# Nanobody mutants against bacterial acylphosphatase

The target was a bacterial acylphosphatase: MENNQITVHGRVQGVGFRAATKQIAEQIGVSGWVKNQPDGTVLIEAEGEHGKLQEFIKKIDEGPTPFSKVEALDVKNKSEMNNYKKFKVVQ

The starting nanobody, numbered sequentially along its chain, was: EVQLVESGGGLVQPGRSLTLSCAASGFDFRKASMGWYRQAPGKQRELVAAIRKTLIYYLDSVKGRFTISRDNAKNSIYLQMNSLRPEDTALYYCAAYDRYLGDEDYWGQGTQVTVSS

In silico complex, binder last:
């Protein structure tokens, strides 16, 4: 079990990104949350097994919606587990 | 030049169906992302459904009720809207995105969908 904080740069707001991120997280089986940030990025905190988190990050990096374009991901492995039970979109 | 020509909007009762159509020209249709946005008065524009190659996205509130499809031979996309609800009332826009069209979306003029008793 790991916790990753992920900052997503690119064309990622107003393109269905947060909703698709939740759908992907539910399909893969990772928990956490996603939100838009005032600087135009999307912030994700994701918890799960290492292999599932790697699969999740790969799907996000590919651009999860047709109108999105991911230009960079900043991934930090956090030592603190929050033990989220589901994945949710935060406003 | 890019052209997006929409049709199919109207006034319908709750529970009924509509099909929206959008004919596109002026770009490489097979490589572009195409989709439908909607905007109700006082709300932000939101992506309803989109398609690029085999990648398809649906807004959660329409998933299972709406279906996007494309016909590459006719350079067209469609939105089949079933089980319509009053909250689906909005101006619906066809949109296109291709990174080779610059960094902006191209939009149709919009077609009104009104779901009311």
């Amino acid at each position: 079990m790991e916790n990753n904080q992920i900052t997503v740069h690119g064309r990622v707001q107003g393109v269905g990104f947060r909703a698709a991120t939740k759908q992907i997280a539910e399909q893969i089986g990772v928990s956490g949350w996603v939100k838009n940030q005032p600087d135009g990025t999307v912030l994700i905190e994701a918890e799960g097994e290492h292999g599932k988190l790697q699969e999740f990050i790969k799907k996000i990096d590919e651009g999860p919606t047709p109108f999105s374009k991911v230009e960079a991901l900043d991934v930090k492995n956090k030592s603190e587990m929050n033990n989220y039970k589901k994945f949710k979109v935060v406003q | 030049e890019v052209q997006l020509v929409e049709s199919g909007g109207g006034l319908v009762q709750p529970g009924r169906s509509l099909t929206l159509s959008c004919a596109a020209s002026g770009f490489d249709f097979r490589k572009a992302s195409m989709g439908w946005y909607r905007q109700a008065p006082g709300k932000q524009r939101e992506l309803v459904a989109a398609i690029r190659k085999t990648l398809i996205y649906y807004l959660d509130s329409v998933k299972g009720r709406f279906t996007i499809s494309r016909d590459n031979a006719k350079n067209s996309i469609y939105l089949q809207m079933n089980s319509l609800r009053p909250e689906d009332t909005a101006l619906y826009y066809c949109a296109a995105y291709d990174r080779y069209l610059g960094d902006e979306d191209y939009w149709g003029q919009g077609t009104q969908v009104t779901v009311s008793s």

All structures and binding outcomes described here were predicted by a model, and none was measured.

## Y57N

The Y57N mutant's predicted affinity was lower than that of the starting design, which remained the baseline for comparison. In the binder's CDR2, Y57 had rested against target G16, T65 and the helical residues A19 and A20. Asparagine only grazed the nearby loops, probably because it was too short and polar to cover that surface.

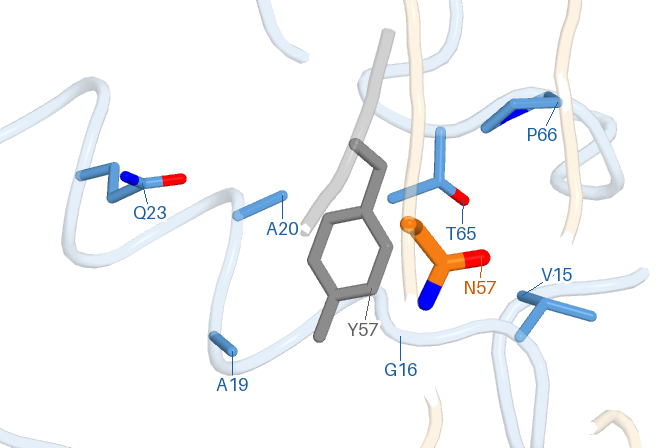
Y57N near target G16, A19, A20 and T65, with the old side chain gray, the new one orange and target residues blue. The close-ups each come from a single predicted structure, whose polar contacts are dashed; a bond that most other predictions lack is treated as absent in the text.

## A50V and L55V

Given A50V and L55V, the model expected greatly diminished binding, and the baseline stood. In CDR2, A50 had sat against target P66 and F67, and L55 against T65 and P66. The mutant could not be placed reliably. Valine may have crowded position 50 or fallen short at 55, but the pair could not distinguish these possibilities.

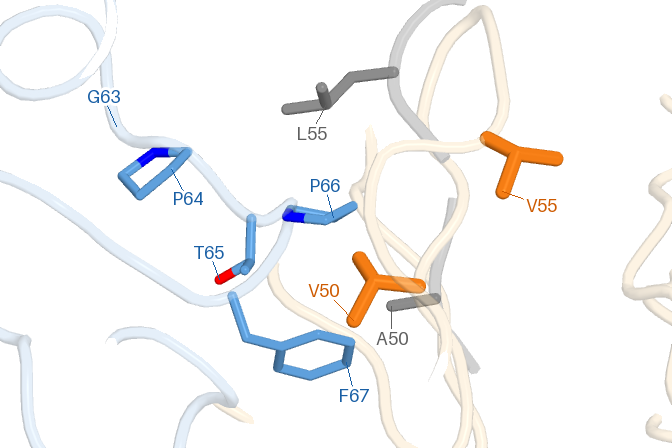
A50V and L55V laid onto the baseline pose, near target T65, P66 and F67.

## Y97W and D103N

Y97W with D103N was predicted to favor complex formation, and both CDR3 edits entered the baseline. Tryptophan kept the tyrosine's contacts with target R11 and F67 and extended to S68 and K69, as suits a broader ring. D103 had only brushed target R11, whereas N103 made a backbone hydrogen bond to it. Either edit could have supplied the gain.

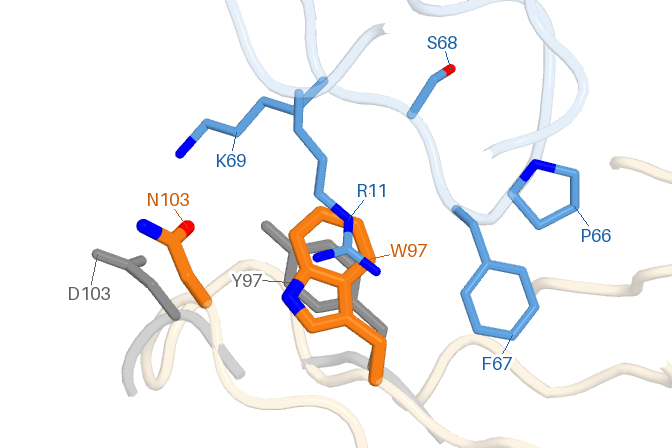
Y97W and D103N with target R11, F67, S68 and K69.

## M34L and W97Y

With M34L and W97Y, affinity was expected to decrease, so neither was kept. Binder residue 34, in CDR1, skimmed target F67 before and after. The restored tyrosine held target F67 and K69 but gave up R11 and S68.

Elsewhere, binder Y37 lost its hydrogen bond to the target G14 backbone, and binder Y57 traded target A19 and A20 for V15. New hydrogen bonds from binder R52 and R99 to the target backbone at G63 and E62, respectively, apparently did not compensate.

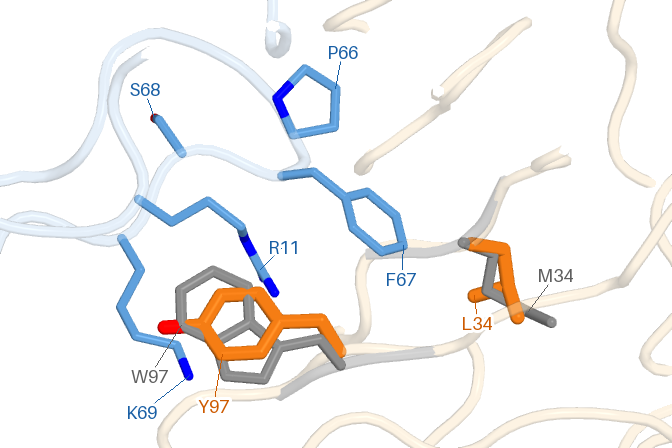
M34L and W97Y near target R11, F67, S68 and K69, with the old binder laid onto the new pose.

## S33F and Y57L

The model flagged S33F with Y57L as a large drop in affinity and gave no dependable complex, so the pair was dropped. In CDR1, S33 had touched target P66 and hydrogen-bonded to its backbone, and phenylalanine replaced that hydroxyl with bulk. Leucine removed the binder ring lying across target G16, A19, A20 and T65. Both were plausible liabilities.

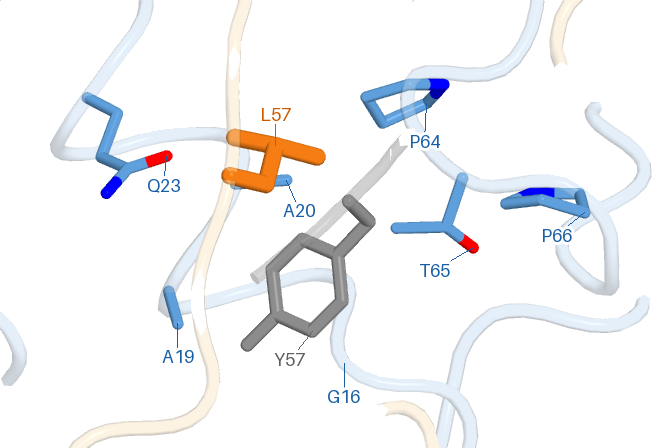
Y57L beside target G16, A19, A20 and T65.

## I51H and R99W

I51H and R99W left predicted binding about unchanged, and the baseline stayed as it was. Binder residue 51, in CDR2, made only glancing contact with target P66 as either isoleucine or histidine. In CDR3, R99 had hardly reached target S68 and K69, while W99 settled against K69.

Meanwhile, binder W97 lost its contact with target S68, and binder D60 came close to the similarly charged target E26. These small gains and losses may have cancelled.

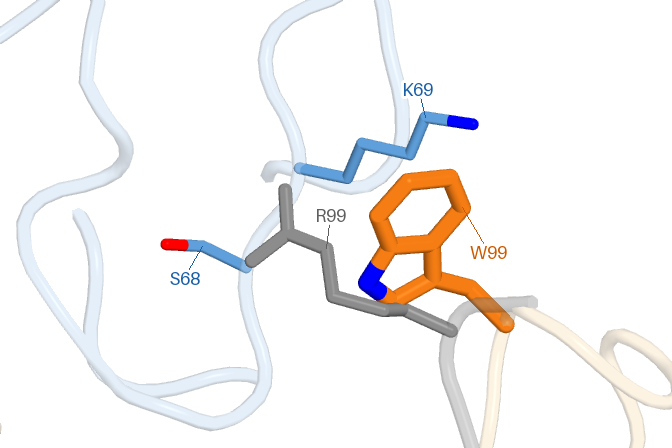
R99W beside target S68 and K69.

## R52W

The R52W mutant's modelled affinity was far lower than the baseline's, and the edit was not retained. The arginine, in CDR2, had leaned on target P66, and after this single edit the binder's position became uncertain. So modest a contact hardly explained the size of the loss, though a rigid indole may not have fitted where a flexible chain did.

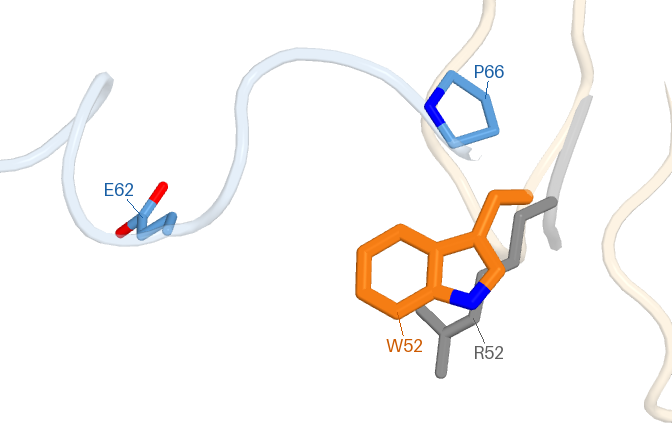
R52W laid onto the baseline pose, near target E62 and P66.

## A50H and L55G

For A50H with L55G, the model expected much poorer binding, and neither edit went forward. No convincing arrangement replaced the one in which binder A50 met target P66 and F67 and binder L55 met target T65 and P66. Histidine put a polar ring where a methyl group had sufficed, while glycine removed a hydrophobic side chain and probably loosened CDR2. Either could have spoiled the fit against this target loop.

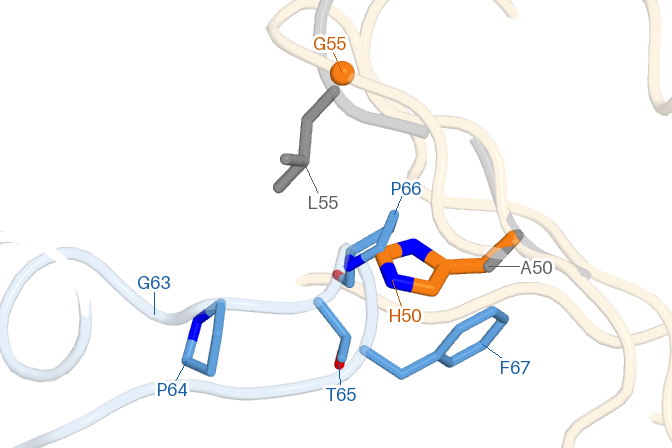
A50H and L55G laid onto the baseline pose, near target T65, P66 and F67.

## L55M and L59A

L55M with L59A was predicted to disfavor complex formation, so the baseline kept both CDR2 leucines. Methionine preserved the contacts with target T65 and P66 and added P64. Alanine gave up the faint contact that L59 had made with target Q23.

The wider changes echoed the M34L and W97Y mutant. Binder Y37 lost its hydrogen bond to target G14, and binder Y57 left target A19 and A20, this time for V15 and P66. Binder N103 gained a backbone hydrogen bond to target K69. Extra loop contacts seemed a poor exchange for the hold on the helix and on G14.

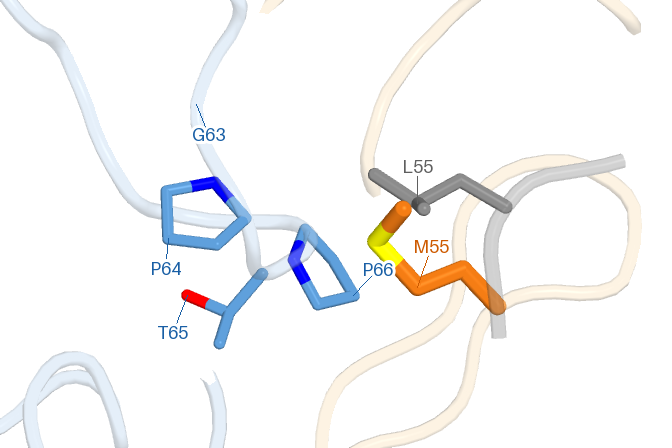
L55M beside target P64, T65 and P66.

## Y57W

With Y57W, affinity was expected to increase, and the edit joined the baseline. Tryptophan kept the contacts with target A19, A20 and T65, let go of G16, and both lay against and hydrogen-bonded to Q23. The indole offers a wider face than tyrosine along with a hydrogen-bond donor, which probably suited a helix presenting two small alanines and a glutamine.

This edit came alone, so the gain could be assigned to it. It held even though binder L55 lost contact with target T65 and binder D60 approached the negative charge of target E26.

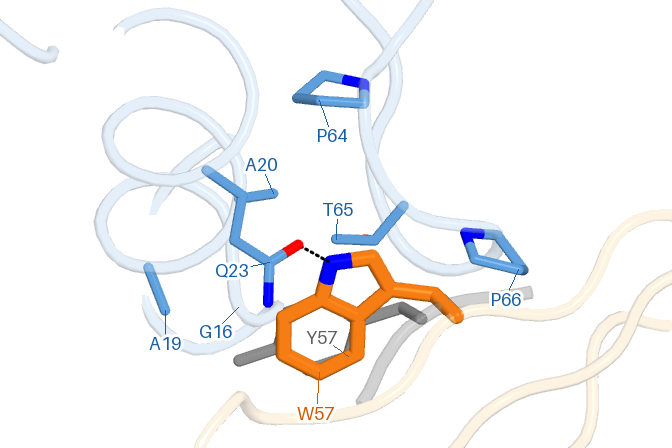
Y57W with target A19, A20, Q23 and T65.

## G35D

G35D registered as a steep fall in predicted affinity and was discarded. The glycine, in CDR1, had lain just within reach of target F67. In the mutant, the binder adopted a different pose, and the aspartate had no consistent partner on the target. A likely reading was that the original arrangement had no room for a charged side chain beside the phenyl ring, where burying a carboxylate would be costly.

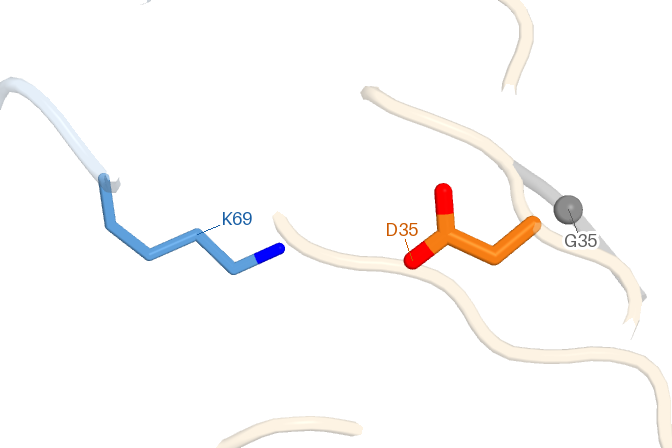
G35D with target K69, the old binder laid onto the new pose.

## M34Y and A50L

M34Y and A50L sharply weakened computed binding, leaving the baseline in place. Binder M34 had been marginal to target F67, whereas A50 had fitted directly against P66 and F67. With both enlarged, the model could not settle on a complex.

Valine, histidine and leucine at position 50 had now all accompanied large losses, which suggested a tight space. Each came with a second edit, however, and here tyrosine could also have disturbed the nanobody's core, toward which residue 34 usually points.

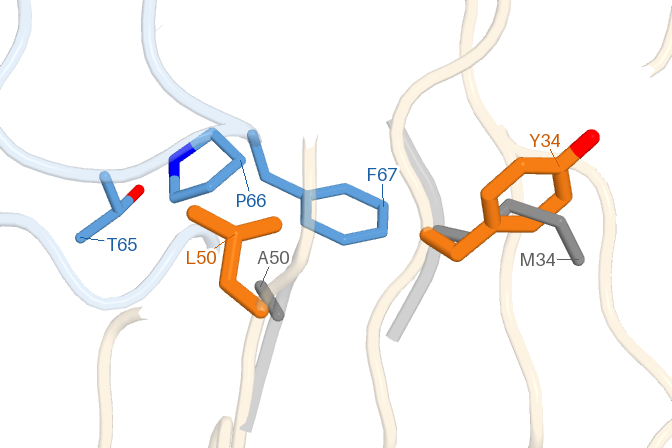
M34Y and A50L laid onto the baseline pose, near target T65, P66 and F67.

## M34P and L55N

The mutant carrying M34P and L55N had much lower predicted affinity than the baseline and was set aside. It had no well-defined binding mode, so the fate of the old contacts, a slight one from M34 to target F67 and a firmer one from L55 to target P66, could not be followed. Proline may have distorted the backbone next to binder S33, while asparagine offered a polar amide to the target's nonpolar proline ring.

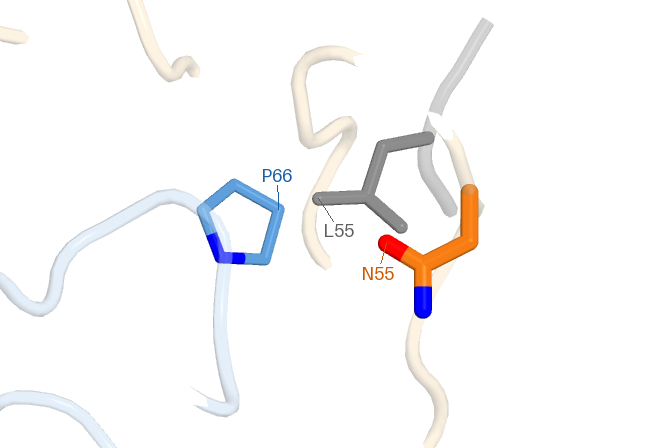
L55N laid onto the baseline pose, beside target P66.

## S33D and R99K

Given S33D and R99K, the model expected severely diminished binding, and both were left behind. Again, no trustworthy pose emerged. Binder S33 had contacted target P66 and F67 and hydrogen-bonded to the P66 backbone. Proline has no backbone NH, so that bond needs a donor from the binder, and a charged aspartate cannot provide one.

R99K was a conservative exchange at a residue that only skirted target S68 and K69. S33D was therefore the likelier cause, although it was not tested alone.

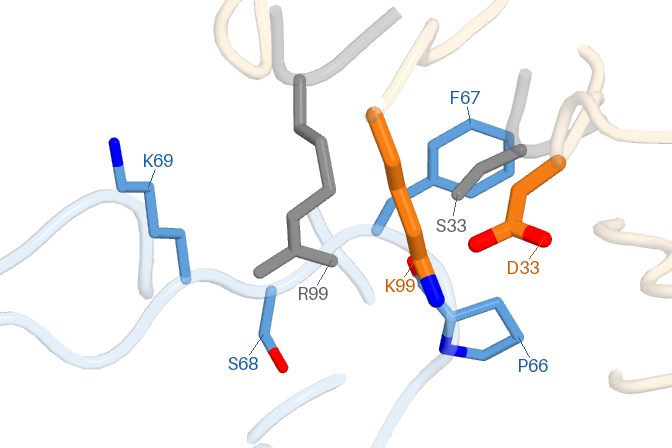
S33D and R99K near target P66, F67, S68 and K69.

## L55F and D105N

L55F with D105N was predicted to favor the complex, and the pair was added to the baseline. Binder L55 had been touching only target P66, whereas phenylalanine spanned P64, T65 and P66, a stretch whose prolines are natural partners for an aromatic ring. In CDR3, D105 had formed a salt bridge with target R11. Asparagine replaced it with a hydrogen bond and also rested against target F67.

Methionine at 55 had reached the same target residues in a mutant that fared worse, so reach alone did not guarantee a gain. The benefit here could have come from the ring, the neutral amide or both.

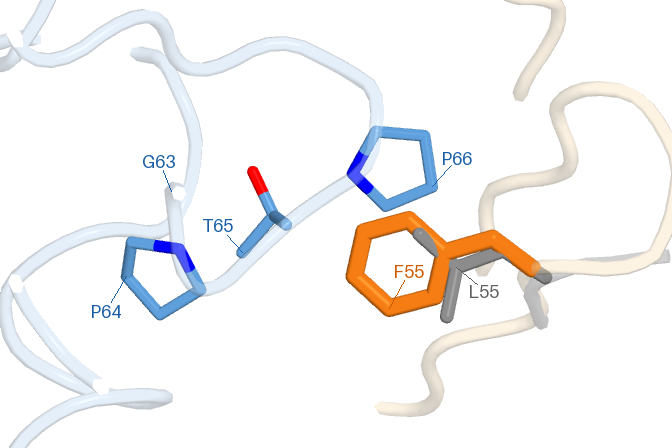
L55F beside target P64, T65 and P66.

## W97Y and L101K

With W97Y and L101K, affinity was expected to stay roughly level, and the baseline was retained. Tyrosine kept target R11 and F67 but lost the tryptophan's contact with K69. Binder residue 101, also in CDR3, had no lasting contact with the target as leucine or lysine.

The same reversion had accompanied a loss when paired with M34L on an earlier baseline, where it also lost target R11. Any advantage of tryptophan at 97 thus seemed to depend on its surroundings.

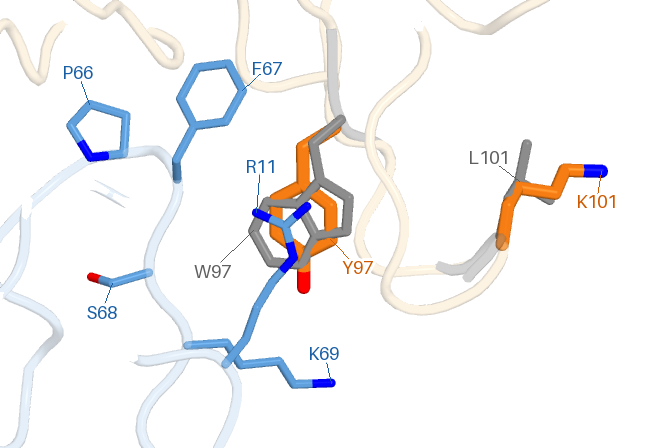
W97Y and L101K with target R11, F67 and K69.

## W57L

The model marked W57L as far down in affinity, so tryptophan stayed. Binder W57 had covered target A19, A20, Q23, T65 and P66 and hydrogen-bonded to Q23. With leucine, the complex could no longer be modelled with any assurance. Hydrophobicity alone was apparently not enough: like asparagine, leucine lacked the broad, flat face with which tyrosine and tryptophan bridged the target's helix and loop.

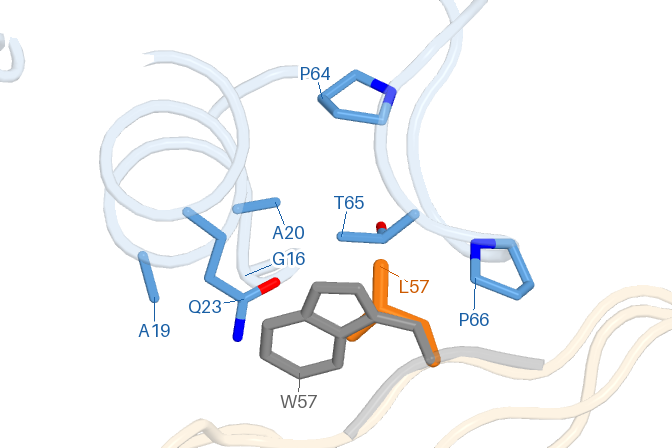
W57L laid onto the baseline pose, near target A19, A20, Q23, T65 and P66.

## E104D

E104D left predicted binding essentially unchanged and was not adopted. This CDR3 residue lay at the fringe of target R11 both before and after. Shortening the side chain while keeping its charge presumably mattered little at so peripheral a site.

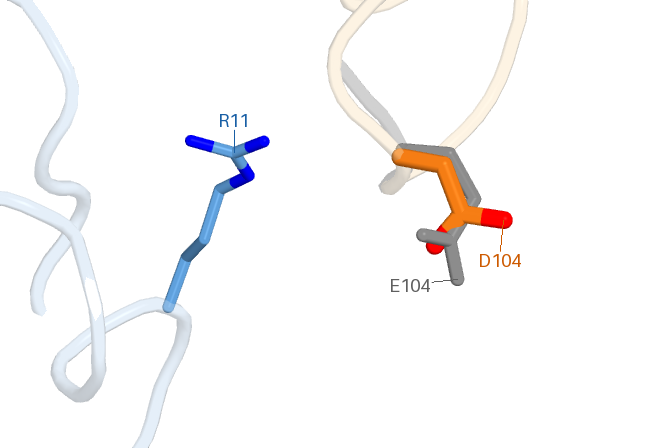
E104D near target R11.

## The best design and what the target favored

The best design carried L55F, Y57W, Y97W, D103N and D105N. Its predicted binding was far better than that of the starting nanobody, and its interface was modelled with confidence.

Its sequence was: EVQLVESGGGLVQPGRSLTLSCAASGFDFRKASMGWYRQAPGKQRELVAAIRKTFIWYLDSVKGRFTISRDNAKNSIYLQMNSLRPEDTALYYCAAWDRYLGNENYWGQGTQVTVSS

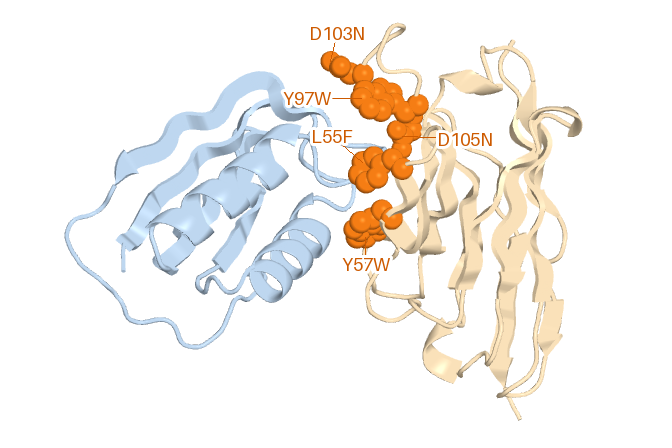
The final complex, with the target pale blue, the binder pale orange and the side chains that differ from the start as orange spheres.

The predictions favored a binder that enclosed target P66 and F67 with small residues close in and larger ones around them. Binder S33 supplied a hydrogen bond to the P66 backbone, A50 and A95 sat against F67, and G35 left room beside it. Framework Y37 and L47 also met target F67, and Y37 hydrogen-bonded to the target G14 backbone.

The clearest preference was for a large aromatic at binder position 57, where tryptophan beat tyrosine and both asparagine and leucine fell short. Binder Y58 and D60 added hydrogen bonds to the same target helix at Q23. Phenylalanine at 55, an aromatic at 97, and asparagines at 103 and 105 facing target R11 also featured in the favored designs, though the evidence came only from paired edits. A salt bridge to R11 did not appear necessary, and the edits tried at binder positions 51, 99, 101 and 104 made little net difference.

The predictions argued directly against losing the ring at binder position 57, placing aspartate at 35 or placing tryptophan at 52. With less certainty, because other edits came along, they also argued against enlarging A50, replacing S33 with a bulky or acidic residue, and making position 55 small or polar.